Researcher: The binder covers a surface of FeoA, an iron transport protein from Azospirillaceae, made of short strands, a loop and nearby basic side chains. It is an antibody Fv, numbered sequentially along each chain.

Target: MKLSTLRRGQQARIHQINASDSLTRKLLEMGLEEGMDVTLLHEGPIARDPIAIRIAGDRVIALRRRDADAIHLSPLS

Starting design: VH: QVQLVESGGGVVQPGRSLRLSCAASGFTFSLYSMHWVRQAPGKGLEWVALIDHDGEDKYYSDSVKGRFTISRDNSKNTLYLQLKSLRPDDTAVYYCVGEGFPLEYEEFNHWGQGTLVTVSS VL: DIQMTQSPSSLSASIGDRVTITCRASRHIEDFLNWYQHKPGRAPKLLIYEASNLQAGVPSRFSGSGSGTDFTFTISSLQPEDFATYYCQQLLSYPLAFGGGTKVDIK

Predicted structure:
Amino acid sequence: MKLSTLRRGQQARIHQINASDSLTRKLLEMGLEEGMDVTLLHEGPIARDPIAIRIAGDRVIALRRRDADAIHLSPLS
Amino acid sequence: QVQLVESGGGVVQPGRSLRLSCAASGFTFSLYSMHWVRQAPGKGLEWVALIDHDGEDKYYSDSVKGRFTISRDNSKNTLYLQLKSLRPDDTAVYYCVGEGFPLEYEEFNHWGQGTLVTVSS
Amino acid sequence: DIQMTQSPSSLSASIGDRVTITCRASRHIEDFLNWYQHKPGRAPKLLIYEASNLQAGVPSRFSGSGSGTDFTFTISSLQPEDFATYYCQQLLSYPLAFGGGTKVDIK
């Protein structure tokens, strides 16, 4: 499933980032890597965008939905 | 403590330009969409423009399209509005607004005190 | 564009009265609607978000209801500090239009 479809409070693991080189670089610079656990905290209150996710335990980042479409997830256990 | 402080308002003649600034503090600026909202004397609130969290997407009301430019510098925690080709009906108090995710079930929504722009000959 | 029709444009009420304000959207906006209080010389203040959620620190006499196109804002027992102008705003699609406002005056 894609990160853009994750529901509030749901956790998953980043399985694959399937993006252009420029988007992949942007995501890595934000601290997003394959194998990380992510939690969707909220959808944005304006046009459902951007989404807020928690990574690496305590770090919160914002990501637009169209960029999150490139991030594929696997369930935790 | 969250603070949004607008500056750059003043009295200008029609056809002239102004640049408004909004200094942000007390929150992670790069997580939040930023708006400008204005209120003309004796009128209601009017949404003017929005810029998304990283500055890539910008949106404008029809009344200001082509004349106003919204921008942000996340490294300086500052929102901008460039006002060009000003008209008397652009006279208003301009508010900086931050809006975003409720981290603890509270909607993040903060307004500055506003800066007055008066366009008169 | 989504038009927001807010009614009434003004009302007069006594302390202790129940006050009801409505907003109608020209298209379905789900629950993407905020209610604000605006007093002269002050910045607007968010009261209700996502149509029905009370913002932290806002008294429980304020409430919002509705979804889709028809929304209601209620003050269950009007207090002296509640005399203000109230606005709805839709947040589903650009432009993020406000309602025309409702001025609540003391009777």
């Amino acid at each position: 499933m894609k990160l853009s479809t994750l529901r509030r409070g749901q956790q998953a693991r980043i399985h694959q980032i399937n993006a252009s080189d420029s988007l992949t670089r942007k995501l890595l610079e934000m601290g997003l890597e394959e194998g990380m656990d992510v939690t969707l905290l909220h959808e944005g209150p304006i046009a459902r965008d951007p989404i807020a996710i928690r990574i690496a335990g305590d770090r919160v980042i914002a990501l637009r939905r169209r960029d999150a479409d490139a991030i594929h997830l696997s369930p935790l256990s | 403590q969250v603070q949004l402080v607008e500056s750059g308002g003043g009295v200008v003649q029609p056809g002239r330009s102004l640049r408004l600034s909004c200094a942000a503090s007390g929150f992670t600026f790069s997580l939040y969409s930023m708006h400008w909202v204005r209120q003309a004397p004796g009128k209601g609130l009017e949404w003017v423009a929005l810029i998304d969290h990283d500055g890539e997407d910008k949106y404008y009301s029809d009344s200001v399209k082509g004349r106003f430019t919204i921008s942000r510098d996340n490294s300086k925690n500052t929102l901008y509005l460039q006002l060009k080709s000003l008209r008397p009906d652009d006279t208003a108090v301009y508010y900086c607004v931050g809006e975003g995710f409720p981290l603890e079930y509270e909607e993040f929504n903060h307004w500055g005190q506003g800066t007055l722009v008066t366009v008169s000959s | 564009d989504i038009q927001m029709t807010q009614s009434p444009s003004s009302l007069s009420a006594s302390i202790g009265d129940r006050v009801t304000i409505t907003c109608r959207a020209s298209r379905h906006i789900e629950d993407f609607l905020n209610w604000y209080q605006h007093k002269p010389g002050r910045a607007p203040k968010l009261l209700i978000y996502e149509a029905s959620n009370l913002q932290a620190g806002v008294p429980s006499r304020f409430s919002g209801s509705g979804s889709g196109t028809d929304f209601t804002f209620t003050i269950s027992s009007l207090q002296p500090e509640d005399f203000a102008t109230y606005y709805c705003q839709q947040l589903l699609s650009y432009p993020l239009a406000f309602g025309g406002g409702t001025k609540v005056d003391i009777k």

Modeller: Every structure here is computed, and each verdict rests on a predicted interface instead of a measured affinity.

Researcher: What happens with heavy-chain p.Phe101Trp and light-chain p.Leu92Ile?

Modeller: The design ranks about the same, so we keep the original. Heavy-chain Phe101 lies across target His42, Glu43, Gly44 and Pro50 to Ala52. The larger tryptophan keeps Ile51 and Ala52 and reaches Ala62, apparently just trading contacts. Either light-chain residue merely grazes target Ala47.

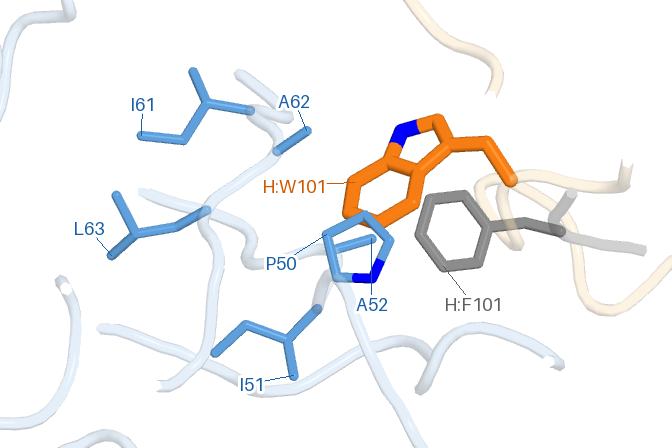
Heavy-chain p.Phe101Trp near target Ile51, Ala52 and Ala62, with the old side chain gray, the new orange and the target blue. Here and below, any dashes link polar atoms that lie close in one sampled model; the text follows the consensus of the predictions, so the two can differ.

Researcher: And heavy-chain p.Glu107Thr with light-chain p.Leu92Gly?

Modeller: The modelled interface improves greatly, and this becomes the working design. Heavy-chain residue 107 gives up its contact with target Pro45, Pro102 loses a backbone hydrogen bond to target His42, and the light-chain glycine still only brushes target Ala47. These contacts don't explain the gain, and neither change can be credited alone.

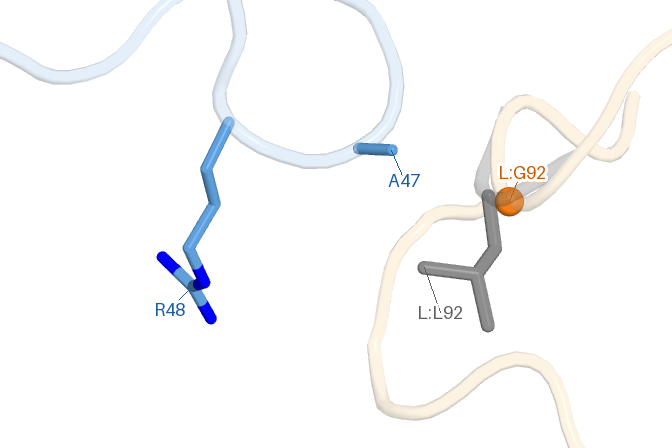
Light-chain p.Leu92Gly beside target Ala47 and Arg48.

Researcher: What about heavy-chain p.Glu56His with light-chain p.Leu91Phe?

Modeller: It ranks far lower, with no reliable placement on the target. Heavy-chain Glu56 forms salt bridges with target Lys26 and Arg64, which a mostly neutral histidine would forfeit. Light-chain Leu91 rests against target Ile46 and hydrogen-bonds to Ala47, backbone to backbone, where a ring may fit poorly.

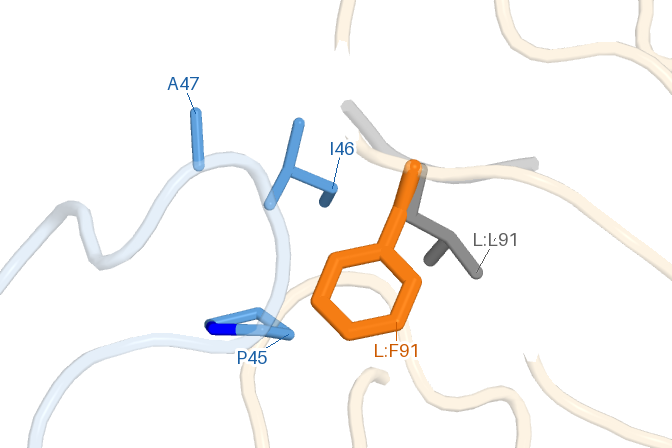
Light-chain p.Leu91Phe laid onto the earlier pose, by target Ile46 and Ala47.

Researcher: How do heavy-chain p.Gly100Ser and p.Phe101His fare?

Modeller: They are predicted to impair binding severely. Serine, like glycine, only skims target Pro45, but histidine retains just Pro50 from the phenylalanine's broad footprint. The binder shifts, and heavy-chain Leu31 leaves target Val60 to Ala62. A smaller, polar ring probably suits this patch less well.

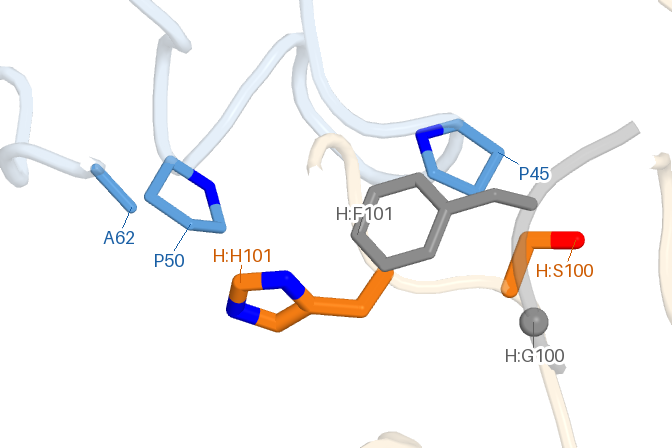
Heavy-chain p.Gly100Ser and p.Phe101His with target Pro45, Pro50 and Ala62.

Researcher: Take light-chain p.Leu91Tyr with p.Gly92Ser.

Modeller: The modelled interface deteriorates sharply, and the pose is uncertain. Tyrosine might crowd target Ile46, while serine restricts the flexible glycine backbone beside target Ala47.

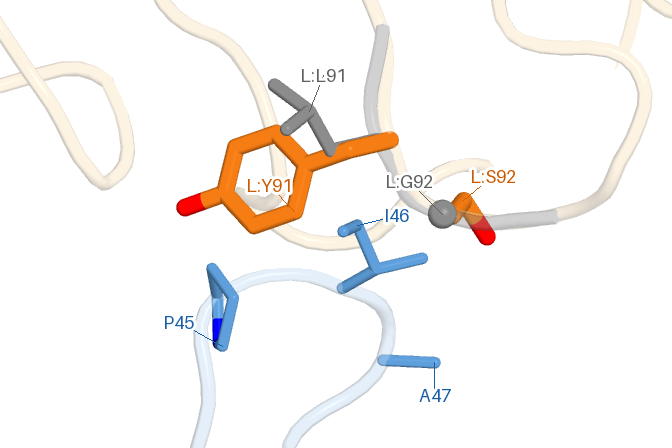
Light-chain p.Leu91Tyr and p.Gly92Ser laid onto the earlier pose, near target Pro45 to Ala47.

Researcher: What comes of heavy-chain p.Leu31Ile with light-chain p.Gly92Leu?

Modeller: That ranks much lower. Heavy-chain Leu31 covers the hydrophobic target strand from Val60 to Ala62, whereas isoleucine, branching nearer the backbone, makes no lasting contact. Heavy-chain His53 also loses target Pro50 and Ala62. The restored light-chain leucine meets target Arg48, but this step undoes an accepted change too, so the cause is unclear.

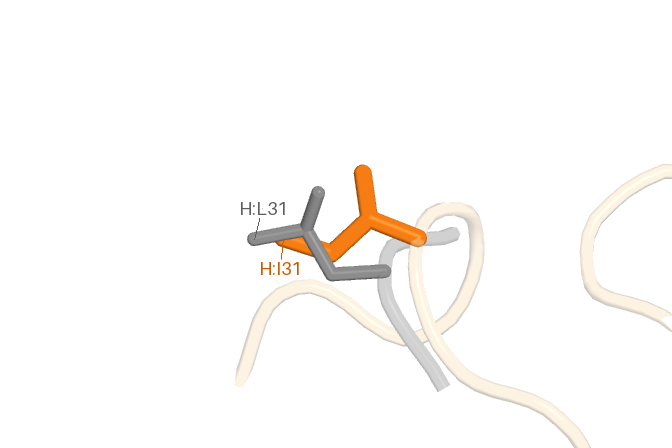
Heavy-chain p.Leu31Ile, with no target residue close enough to be drawn.

Researcher: And heavy-chain p.Pro102Tyr with light-chain p.Phe32Ile?

Modeller: Predicted binding is greatly impaired. Heavy-chain Pro102 sits against target His42, which tyrosine hardly reaches, and neighbouring Leu103 loses target Leu41 and His42. Proline's rigidity may help shape this loop. Light-chain Phe32 contacts target Ala47 and Arg48; isoleucine keeps only the arginine.

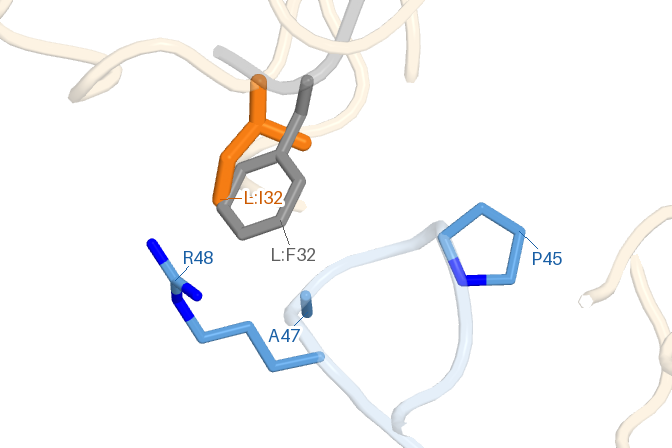
Light-chain p.Phe32Ile near target Ala47 and Arg48.

Researcher: Suppose we have heavy-chain p.His53Asn and p.Pro102Arg.

Modeller: The pair ranks far lower and cannot be placed with confidence. Heavy-chain His53 nestles among target Pro50, Ala62, Leu63 and Arg64, a space asparagine may underfill. Arginine puts a flexible, charged side chain where proline meets target His42.

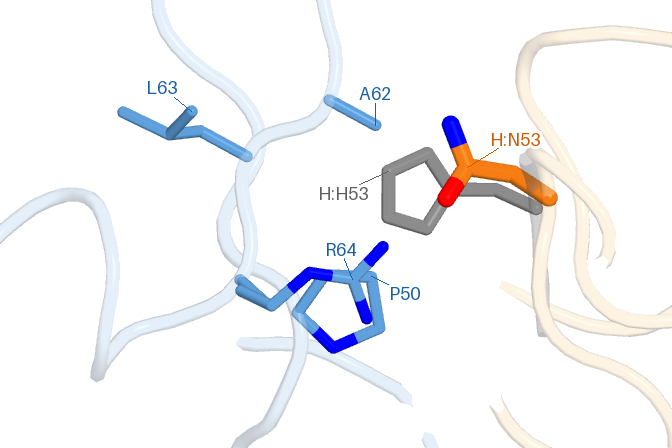
Heavy-chain p.His53Asn laid onto the earlier pose, among target Pro50 and Ala62 to Arg64.

Researcher: What about heavy-chain p.His53Met with p.Leu103Ser?

Modeller: The modelled interface deteriorates badly, leaving no dependable pose. Methionine lacks the flat, polar ring that lies between target Pro50 and Arg64, and serine would remove the leucine's hydrophobic cover from target Leu41 and His42. Either could matter.

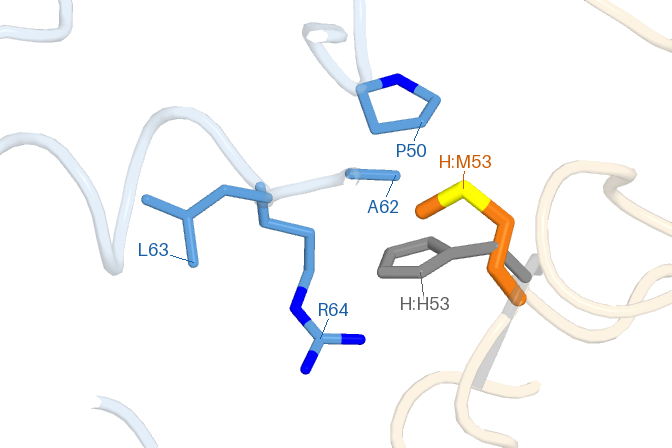
Heavy-chain p.His53Met with target Pro50 and Ala62 to Arg64.

Researcher: How does heavy-chain p.Glu56Trp do alongside light-chain p.Leu91Tyr?

Modeller: It ranks far below the working design, with its orientation unresolved. Tryptophan cannot form salt bridges with target Lys26 and Arg64, and tyrosine again brings bulk to target Ile46.

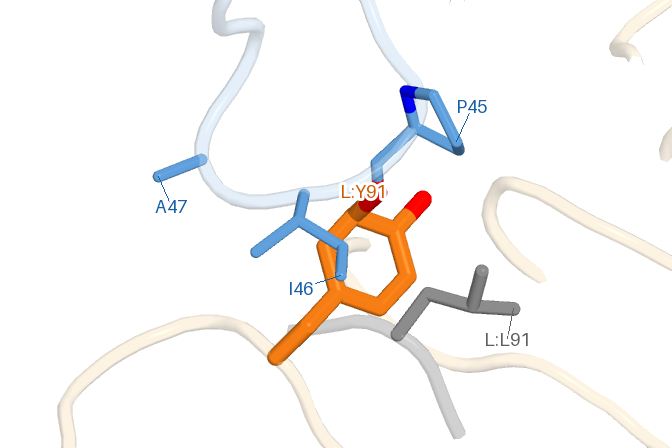
Light-chain p.Leu91Tyr beside target Pro45, Ile46 and Ala47.

Researcher: And heavy-chain p.Phe101Leu with light-chain p.Leu91Tyr?

Modeller: These are predicted to impair binding heavily, and no trustworthy pose emerges. Leucine offers less surface than phenylalanine to the target patch around Pro50. However, the light-chain tyrosine recurs in low-ranking designs, so it could account for the drop.

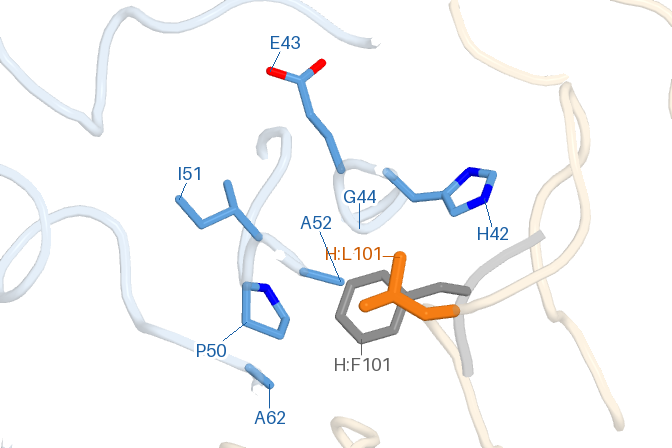
Heavy-chain p.Phe101Leu by target His42 to Gly44 and Pro50 to Ala52.

Researcher: What do light-chain p.Asp31Glu and p.Leu96Val give?

Modeller: A much lower rank and a doubtful placement. Light-chain Asp31 pairs with target Arg48, and Leu96 leans on target Ile46. Both changes preserve chemistry but alter reach, which suggests that length matters at one site or both.

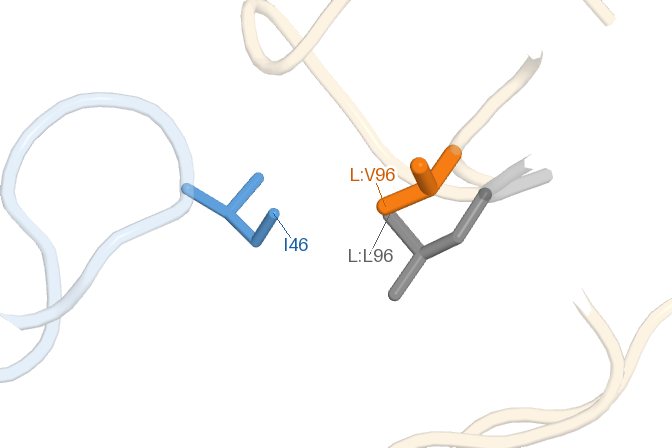
Light-chain p.Leu96Val next to target Ile46.

Researcher: Consider heavy-chain p.Glu99Tyr with light-chain p.Leu91Pro.

Modeller: The modelled interface deteriorates steeply, without a convincing pose. Tyrosine adds a ring where heavy-chain Glu99 touches target Pro45. Proline constrains the light-chain backbone and lacks an amide hydrogen, potentially disturbing the hydrogen bond to target Ala47.

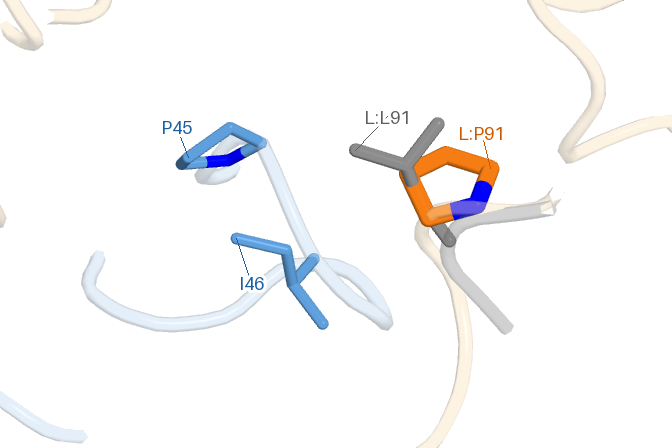
Light-chain p.Leu91Pro laid onto the earlier pose, near target Pro45 and Ile46.

Researcher: And heavy-chain p.Asp57Thr with light-chain p.Phe32Ser?

Modeller: This ranks far lower, and the binder's position is unclear. Threonine removes the charge that pairs with target Arg64 and Arg66, while serine is probably too small to cover target Ala47 and Arg48.

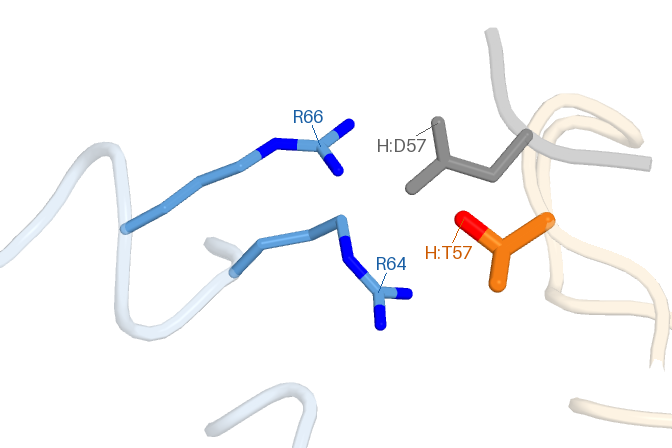
Heavy-chain p.Asp57Thr facing target Arg64 and Arg66.

Researcher: What if heavy-chain p.His53Asn joins light-chain p.Phe32Ile?

Modeller: The combination is predicted to impair binding substantially. Asparagine makes only glancing contact with target Pro50 and Ala62, losing Leu63 and Arg64. Isoleucine again misses target Ala47, and heavy-chain Leu103 loses target Leu41 and His42. Thinner packing is a plausible cause.

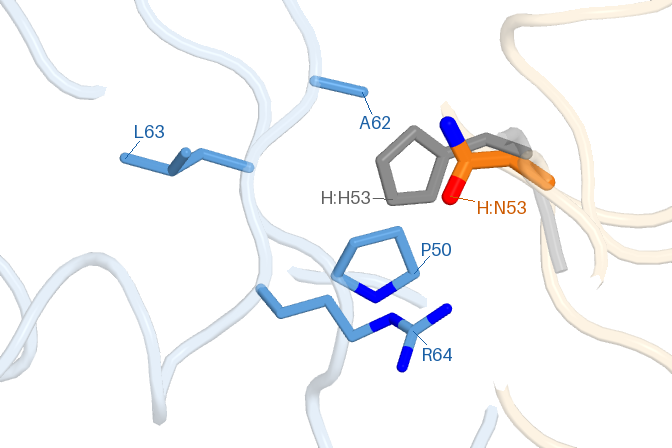
Heavy-chain p.His53Asn among target Pro50 and Ala62 to Arg64.

Researcher: How about heavy-chain p.Asp54Ser with p.Asp57Ala?

Modeller: The modelled interface deteriorates greatly. These aspartates together form salt bridges with target Lys26, Arg64 and Arg66. Serine holds no stable contact and alanine scarcely reaches Arg64, which suggests that this basic patch needs acidic partners.

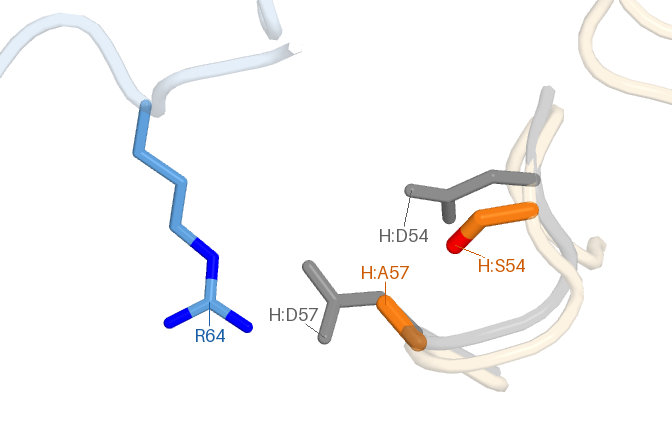
Heavy-chain p.Asp54Ser and p.Asp57Ala near target Arg64.

Researcher: And heavy-chain p.Phe108Pro with light-chain p.Phe32Leu?

Modeller: It ranks higher and becomes the working design. Leucine keeps both target Ala47 and Arg48, as isoleucine does not. Heavy-chain residue 108 has no persistent target contact before or after, so any effect is presumably indirect. Heavy-chain Glu99 gains target Ile46, but it does so in some lower-ranking designs too, and the improvement has no clear source.

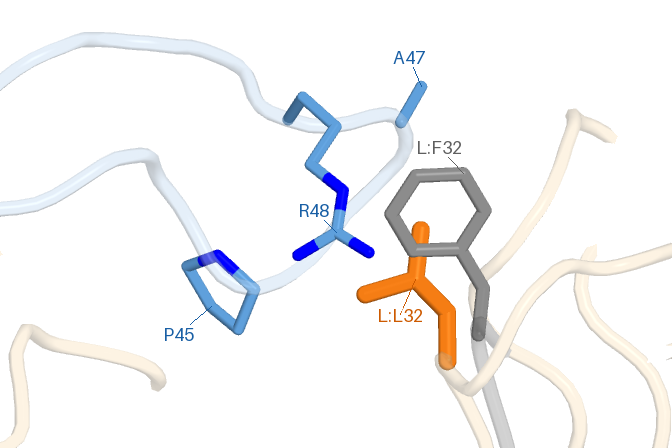
Light-chain p.Phe32Leu beside target Pro45, Ala47 and Arg48.

Researcher: Which design is best overall?

Modeller: That one, which ranks far higher than the start and has a confidently predicted interface. It carries heavy-chain p.Glu107Thr and p.Phe108Pro, and light-chain p.Phe32Leu and p.Leu92Gly.

Final design: VH: QVQLVESGGGVVQPGRSLRLSCAASGFTFSLYSMHWVRQAPGKGLEWVALIDHDGEDKYYSDSVKGRFTISRDNSKNTLYLQLKSLRPDDTAVYYCVGEGFPLEYETPNHWGQGTLVTVSS VL: DIQMTQSPSSLSASIGDRVTITCRASRHIEDLLNWYQHKPGRAPKLLIYEASNLQAGVPSRFSGSGSGTDFTFTISSLQPEDFATYYCQQLGSYPLAFGGGTKVDIK

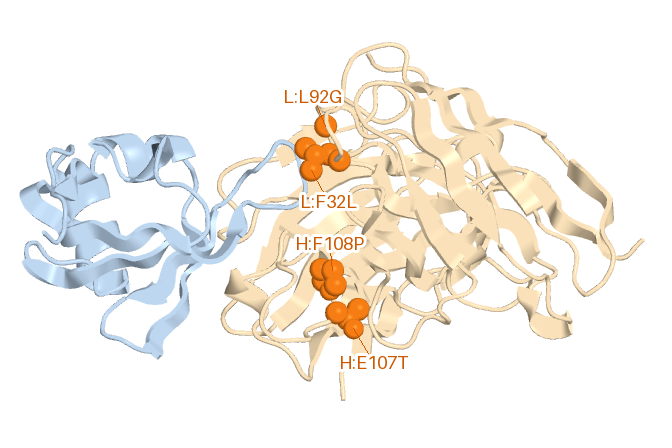
The final complex, with the target pale blue, the binder pale orange and side chains that differ from the start as orange spheres.

Researcher: So what does this target want from a binder?

Modeller: The predictions favor acids at heavy-chain 54, 56 and 57, alongside Asp52, facing the target's Lys26, Arg64 and Arg66, although Asp54 and Glu56 also lie near the like charge of target Asp67. Light-chain Glu30 and Asp31 similarly pair with target Arg48.

On the target's strands and around Pro50, they favor a large aromatic at heavy-chain 101, supported by Leu31, His53, Pro102 and Leu103. Around target Ile46 to Arg48, they favor leucines at light-chain 32, 91 and 96, together with Tyr94, and glycine at 92.

Changes always come in pairs here, so individual preferences remain inferences. The predictions argue against neutralizing the heavy-chain acids, putting an aromatic or proline at light-chain 91, shrinking heavy-chain 101, or assuming that isoleucine or valine can stand in for leucine at a close contact.